The site on this carrier domain-containing protein from Streptomycetaceae poses a mixed chemical problem. Its largely helical surface sets leucine, valine and phenylalanine side chains among arginines, a lysine and acidic residues, so a binder must cover nonpolar patches while accommodating charges of both signs.

Target sequence: MYDILTSILTSRFRVKPELIRPDAPVRALGLDSLFMVELSLVLRKDPGVHVEVGDLLGADTLAELARAIERKHHASA

The starting binder is an antibody Fv with heavy (HC) and light (LC) chains: VH: QVQLQQSGPELVKPGASVKISCKASGYTFTDYAMSWVKQRPGEGPEWIGRIIPALDEISSTGKFKDKATLTADKSSNTAYIHLSSLTSEDSAVYFCARIGEGFAEDYWGQGTTLTVSS VL: DIQMTQSPASLSASVGEAVTITCRLSENIGDNLAWYQQKQGKSPQLLVYRADFLAEGVPSRFSGSGSGTQFSLKINSLQPEDFGTYYCQHAGGGSSTFGGGTKLEIK

Modelled complex:
């Protein structure tokens, strides 16, 4: 899931690749609540994971965000 | 089909308040944010603010923080804007719009005409 | 406050021609810019989001470009249905600003 997340961040949200690492704070990348709404919409299209915006807001780092998405992906599979 | 159905036109006196509704259908209401936009005749759109219904989180421009109150009712899939202390400057068409990718408004209501007249 | 200057304010063109509309901002907004079309008496309709992504159902004759402080909307091979008013928008998430508009008329 982390690699899928980082691909979305660079291609769809145009986050600079040098800012992307597992311990990167989500707030430092400008990833606020409305961004989490958009991320949930993108994930629903590809890879087809249904996440709610509330599921994403507990993550402080990109690694934590990827784990939150992975938990919902595993549960919906 | 995504549809945003707004309440009908309003004719009110100065100093009054009004509440405009926006009923969403054709998508999951709590998956998206909703914005409100003002447009006076012959002018461009003016962004008021948005609500994220899933979080009950609001953000609005400073100009509208004391004028407009945004709410949402998740049980009825309806967003509301409450406009207070109305003056002739508030006469406009008001749109609700769904915020999609790029934080852009991808679907719009039909608009609600508000006329503030003495 | 971010100042937005949309140009030209009005434009006349013939069916089949290409046109370019520009939007300049007073500060760097990255790629957080959208374009809308509005017909008189109607709601705006999204054309482009995040500078250069085409919205669902929008014909490929529309394209967006730019980043930072200057953005463009190009319409190739104008059709009769393309006449109307076009707006750029800084889609900031927590706040947003629309440009002053460009009225595109038939020549």
């Amino acid at each position: 899931m982390y690699d899928i997340l980082t691909s979305i961040l660079t291609s769809r949200f145009r986050v600079k690749p040098e800012l992307i690492r597992p311990d990167a704070p989500v707030r430092a990348l400008g990833l606020d609540s409305l961004f989490m709404v958009e991320l949930s919409l993108v994930l629903r299209k590809d890879p087809g994971v249904h996440v709610e915006v509330g599921d994403l807001l507990g993550a402080d780092t990109l690694a934590e965000l990827a784990r939150a998405i992975e938990r919902k992906h595993h549960a919906s599979a | 089909q995504v549809q945003l159905q707004q309440s009908g036109p309003e004719l009110v006196k100065p100093g009054a308040s009004v509440k405009i509704s926006c009923k969403a259908s054709g998508y999951t209401f709590t998956d998206y944010a909703m914005s409100w936009v003002k447009q006076r005749p012959g002018e461009g759109p003016e962004w008021i603010g948005r609500i994220i219904p899933a979080l009950d989180e609001i953000s609005s421009t400073g100009k509208f923080k004391d004028k407009a109150t945004l709410t949402a009712d998740k049980s009825s899939n309806t967003a509301y804007i409450h406009l207070s202390s109305l003056t002739s400057e508030d006469s406009a068409v008001y749109f609700c719009a769904r915020i999609g990718e790029g934080f852009a408004e991808d679907y719009w209501g039909q608009g609600t005409t508000l006329t503030v007249s003495s | 406050d971010i100042q937005m200057t949309q140009s030209p304010a009005s434009l006349s063109a013939s069916v089949g021609e290409a046109v370019t509309i520009t939007c300049r901002l007073s500060e760097n907004i990255g790629d957080n810019l959208a374009w809308y079309q509005q017909k008189q008496g109607k709601s705006p309709q999204l054309l482009v989001y995040r500078a250069d992504f085409l919205a669902e159902g929008v014909p490929s004759r529309f394209s967006g470009s730019g980043s930072g402080t200057q953005f463009s909307l190009k319409i190739n091979s104008l059709q009769p249905e393309d006449f109307g008013t076009y707006y750029c928008q800084h889609a900031g998430g927590g706040s947003s600003t629309f440009g002053g508009g460009t009225k595109l008329e038939i020549k």

Numbering is sequential along each chain, and residues without an HC or LC label belong to the target. Every structure and effect described here comes from computational prediction, not measurement.

## Step 1: HC position 52

HC I52M is predicted to impair binding relative to the starting design, the initial running best. HC Ile52, in CDR-H2, rests against Ser33, Leu34 and Val37, whereas methionine keeps only Ser33. HC Leu55 also loses Val53, although HC Glu101 picks up Leu41. The branched isoleucine probably fills this patch better than a long, flexible chain.

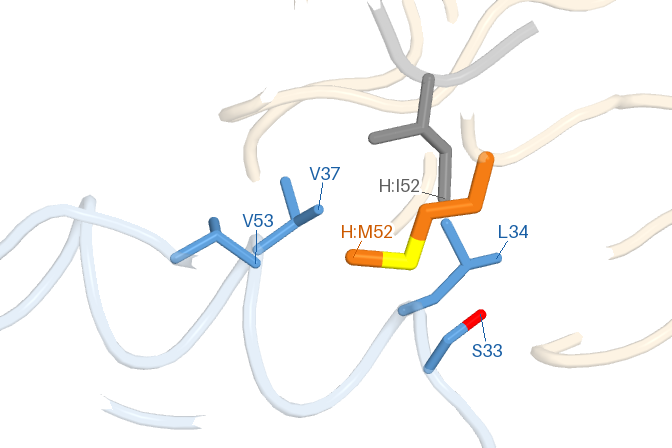
HC I52M near target Ser33, Leu34, Val37 and Val53, with the old side chain gray, the new one orange and target residues blue. Only one of the repeated predictions is pictured each time, with dashes for its possible hydrogen bonds; the discussion ignores those that don't recur across predictions.

## Step 2: HC 31 and 101, LC 53

With HC D31N, HC E101D and LC F53Y together, binding is expected to stay level. HC Asn31 trades a salt bridge to Arg44 for a hydrogen bond. In CDR-H3, the shorter HC Asp101 keeps the salt bridge to Arg12 but loses the one to Lys45. LC Tyr53 still lies against Arg14 and adds a hydrogen bond to the Ser11 backbone. Gains and losses may cancel, and none of these substitutions is kept.

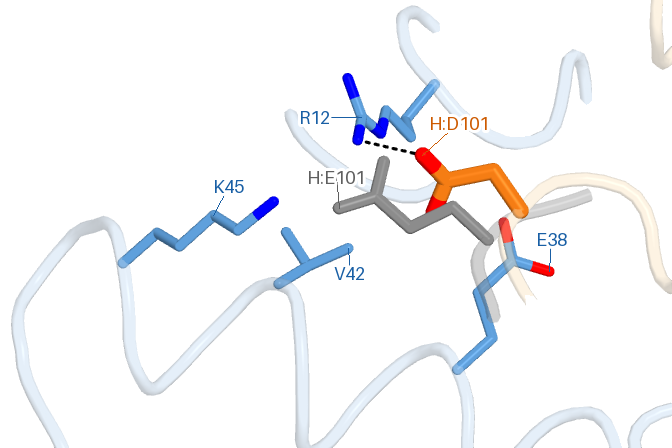
HC E101D with target Arg12, Glu38, Val42 and Lys45.

## Step 3: LC position 92

LC G92S is predicted to preserve affinity. The CDR-L3 glycine has no stable contact, and serine only grazes Leu34, apparently too little to matter. The running best is unchanged.

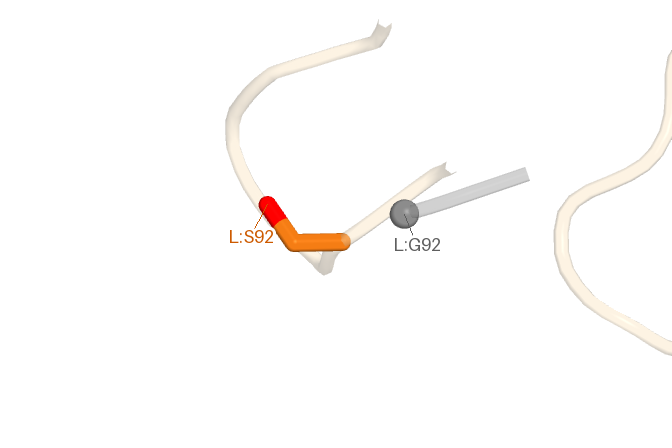
LC G92S, with no target residue close enough to draw.

## Step 4: LC position 50

The binder bearing LC R50G is modelled to engage the target more tightly and becomes the running best. This CDR-L2 substitution removes a salt bridge to Glu38 and a backbone hydrogen bond with Arg14, and LC Asp52 and LC Phe53 lose Arg14 too. In exchange, HC Phe103 settles against Glu38 and forms a backbone hydrogen bond to it, while HC Glu101 no longer sits close to that like charge. Removing the arginine may let CDR-H3 find a better fit.

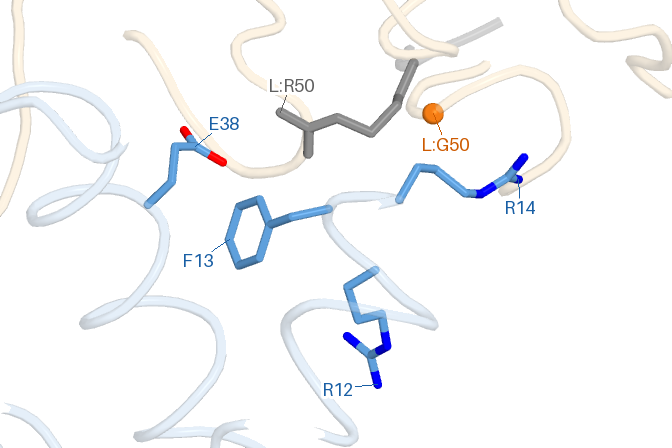
LC R50G with target Arg12, Phe13, Arg14 and Glu38.

## Step 5: HC position 103

The HC F103V variant loses predicted affinity and is set aside. In the running best, HC Phe103 spans Phe13, Leu34, Phe35 and Glu38. Valine merely brushes Leu34 and Glu38, and the backbone hydrogen bond disappears. With glycine at LC position 50, the smaller side chain seems to leave this surface poorly covered.

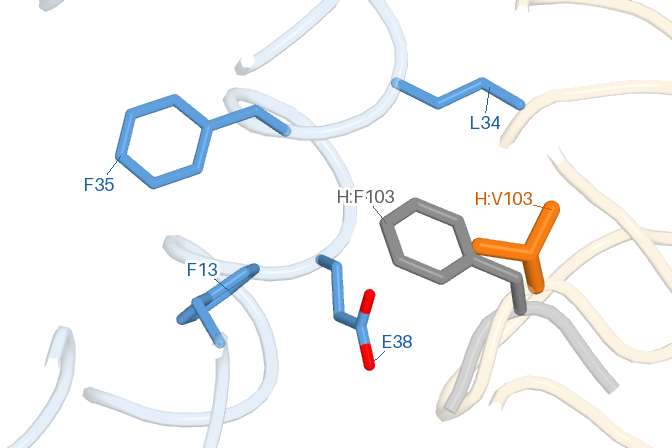
HC F103V with target Phe13, Leu34, Phe35 and Glu38.

## Step 6: HC position 100

HC G100H brings a computed loss in affinity and is dropped. Histidine skims Glu38 and Leu41 just as glycine does, but HC Phe103 loses its backbone hydrogen bond to Glu38. The added bulk may disturb the loop without earning any contact.

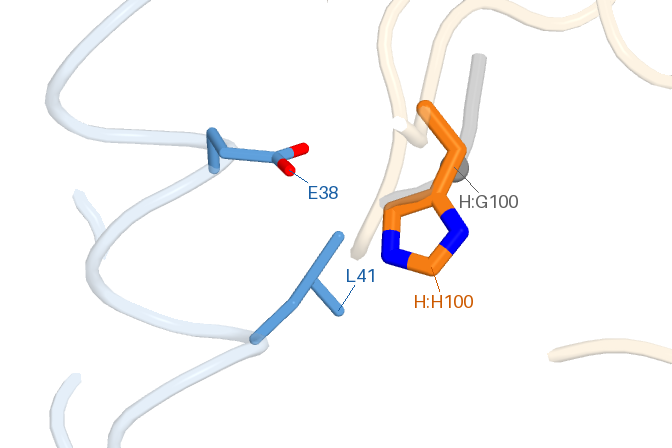
HC G100H with target Glu38 and Leu41.

## Step 7: LC position 49

For LC Y49F, the predicted verdict is an equivalent binder. This framework tyrosine has only a glancing contact with Lys45, and phenylalanine has no lasting one, suggesting that the hydroxyl contributes little. The running best stays.

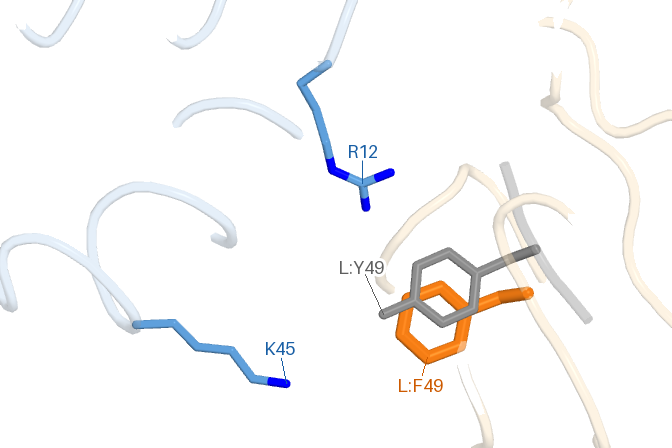
LC Y49F with target Arg12 and Lys45.

## Step 8: HC 103, LC 49 and 50

Combining HC F103V, LC Y49F and LC G50R is expected to increase binding, and all three are carried forward. The restored LC Arg50 forms a salt bridge with Glu38, lies against Phe13, hydrogen-bonds to the Arg12 backbone and makes a backbone hydrogen bond with Arg14. HC Val103 now sits on Leu34 and Phe35, while LC Phe49 grazes Arg12. HC Ile99 gains Leu34, and HC Glu101 gains Val42, though it approaches Glu38 again.

Alone, the valine was unfavorable and the phenylalanine neutral, so context matters. One plausible reading is that LC Arg50 and HC Phe103 compete for room near Glu38, and valine lets the arginine settle in. No single substitution can take the credit.

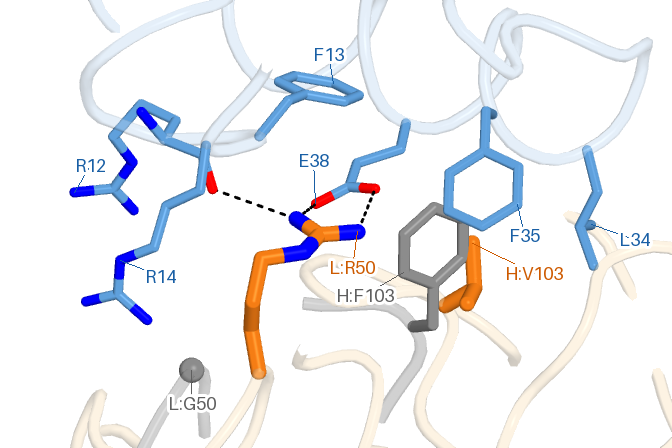
HC F103V and LC G50R with target Arg12, Phe13, Arg14, Leu34, Phe35 and Glu38.

## Step 9: LC position 91

LC A91V is predicted to leave affinity unchanged and is not adopted. Neither alanine nor valine makes a persistent target contact from this CDR-L3 position.

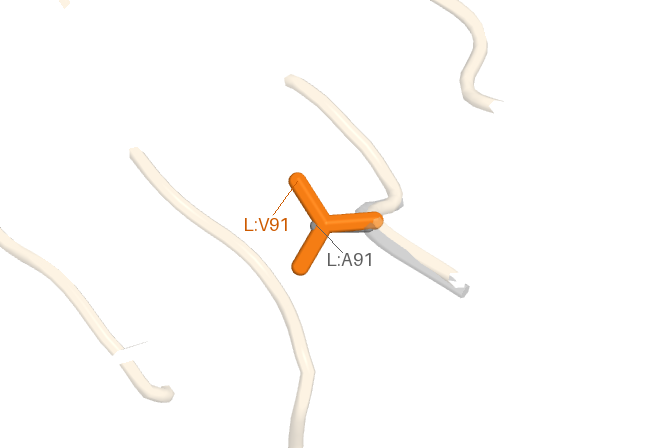
LC A91V, with no target residue near enough to show.

## Step 10: HC position 55

The binder bearing HC L55K is modelled to engage far less tightly, so leucine stays. HC Leu55 covers Val53 and Leu57, while lysine retains only Leu57. Further away, HC Glu101 loses Val42 and LC Arg50 loses its hydrogen bond to Arg12. A charge on this nonpolar patch is probably costly and may shift the whole binder.

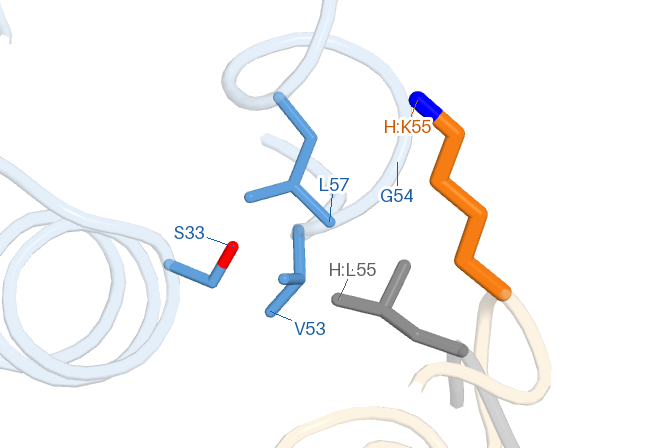
HC L55K with target Ser33, Val53, Gly54 and Leu57.

## Step 11: HC 55, 57 and 101

The variant with HC L55I, HC E57T and HC E101D loses much of its predicted affinity and is discarded. The original residues supply the Val53 and Leu57 contacts, a hydrogen bond to Ser33, and salt bridges to Arg12 and Lys45, respectively. The variant cannot be placed reliably on the target, so its contacts are unknown and the loss cannot be assigned to one substitution.

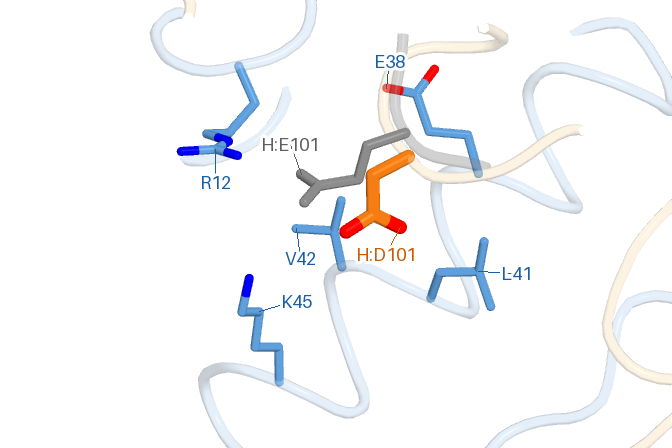
HC E101D, overlaid on the earlier design's pose, with target Arg12, Glu38, Val42 and Lys45.

## Step 12: HC 31, 50 and 102

HC D31N, HC R50L and HC G102V together give a large computed loss in affinity, and the running best holds. HC Asn31 gives up the Arg44 salt bridge, HC Leu50 only skims Leu34, and HC Val102 lacks the backbone hydrogen bond that glycine makes to Glu38. HC Ile52 also loses Leu34. Asparagine was tolerated in step 2, which casts suspicion on the other two substitutions without separating them.

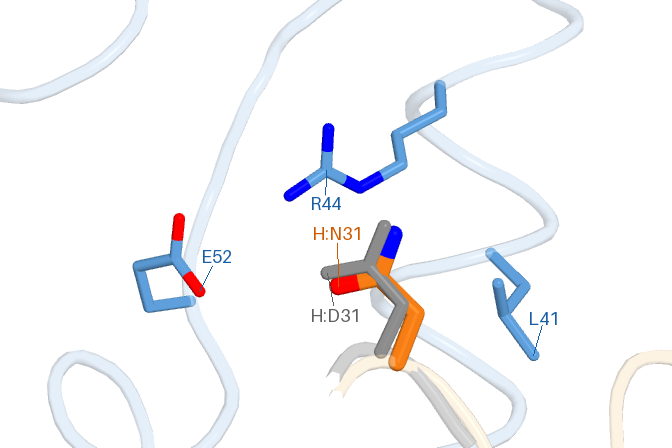
HC D31N with target Leu41, Arg44 and Glu52.

## Step 13: HC position 31

HC D31T yields an equivalent binder in the prediction and is not retained. Threonine in CDR-H1 stays against Arg44 without the salt bridge, and LC Asp31 loses its nonpolar contact with Arg14. The Arg44 charge pair therefore appears dispensable.

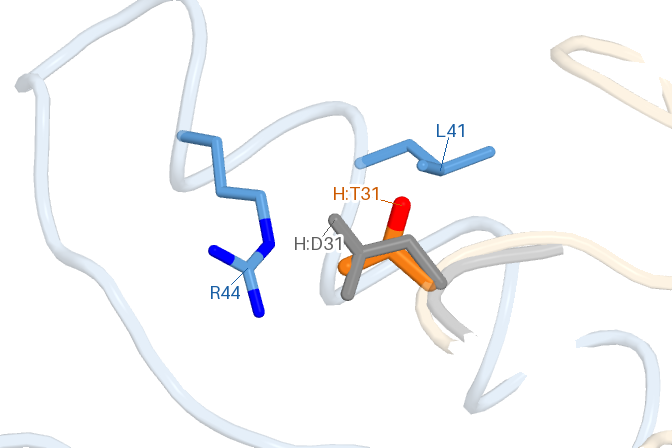
HC D31T with target Leu41 and Arg44.

## Step 14: HC 31 and 52

With HC D31P and HC I52S, binding is expected to decrease sharply, and both are dropped. No trustworthy bound structure emerges. Serine is unlikely to cover Leu34 and Val37 as isoleucine does, and proline could distort the loop facing Arg44, but either might be responsible.

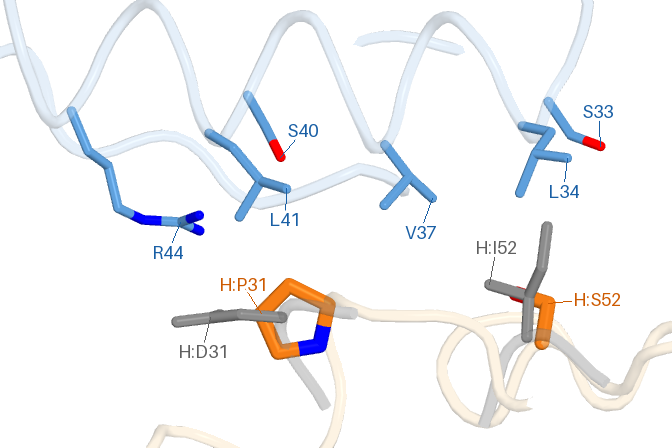
HC D31P and HC I52S, overlaid on the earlier design's pose, with target Ser33, Leu34, Val37 and Arg44.

## Step 15: HC position 103

HC V103R is predicted to reduce affinity, so valine remains. Arginine adds salt bridges to Asp32 and Glu38 and a backbone hydrogen bond to Glu38. It keeps Leu34 but loses Phe35, and HC Ile99 loses Leu34. The new charge pairs apparently fail to repay the lost nonpolar contact, and a bulky cation may sit poorly near LC Arg50.

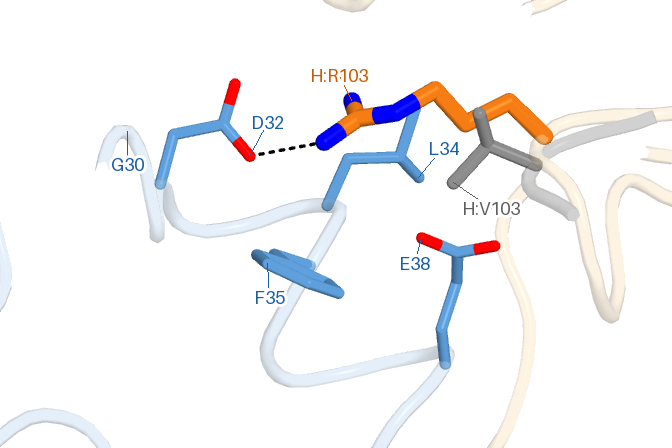
HC V103R with target Asp32, Leu34, Phe35 and Glu38.

## Step 16: LC 31 and 94

The binder bearing LC D31A and LC G94S is modelled to engage more tightly and becomes the running best. In CDR-L1, LC Ala31 stays against Arg14 without the aspartate's salt bridge, while LC Ser94 newly grazes Asp32. LC Arg50 exchanges its backbone hydrogen bond with Arg14 for close packing. These contacts do not clearly explain the gain, and neither substitution is tested alone.

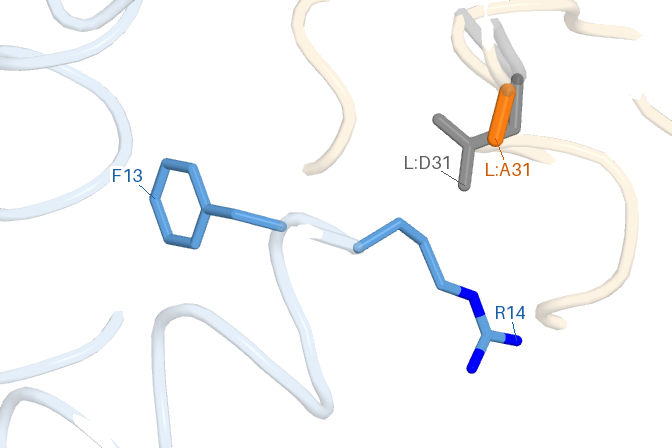
LC D31A with target Phe13 and Arg14.

## The final design

The overall best carries HC F103V, LC D31A, LC Y49F and LC G94S. It is predicted to bind far better than the start, with a confidently modelled interface.

Final sequence: VH: QVQLQQSGPELVKPGASVKISCKASGYTFTDYAMSWVKQRPGEGPEWIGRIIPALDEISSTGKFKDKATLTADKSSNTAYIHLSSLTSEDSAVYFCARIGEGVAEDYWGQGTTLTVSS VL: DIQMTQSPASLSASVGEAVTITCRLSENIGANLAWYQQKQGKSPQLLVFRADFLAEGVPSRFSGSGSGTQFSLKINSLQPEDFGTYYCQHAGGSSSTFGGGTKLEIK

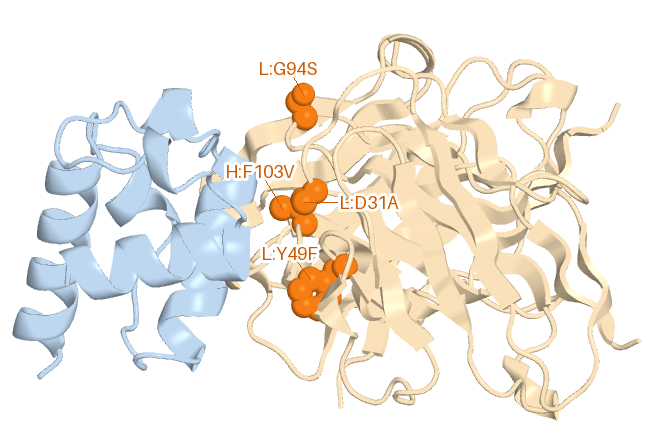
The final complex, with the target pale blue, the binder pale orange and side chains that differ from the start as orange spheres.

## What this target wants

The predictions favor branched nonpolar side chains over the hydrophobic patches: HC Ile52 on Leu34 and Val37, HC Leu55 on Val53 and Leu57, and HC Val103 on Leu34 and Phe35. HC position 103 and LC position 50 are best chosen together. Phenylalanine suits the former when the latter is glycine, but the best designs pair valine with an arginine that reaches Glu38.

Those designs also keep HC Glu101 bridging Arg12 and Lys45, LC Asp52 paired with Arg14, and glycine at HC positions 100 and 102, although only HC Gly100 is tested alone. Position 31 needs no acid in either chain, and modest changes at LC positions 91 and 92 make little difference. The predictions disfavor methionine at HC position 52, histidine at HC position 100, and positive charge at HC positions 55 or 103, even where it adds salt bridges.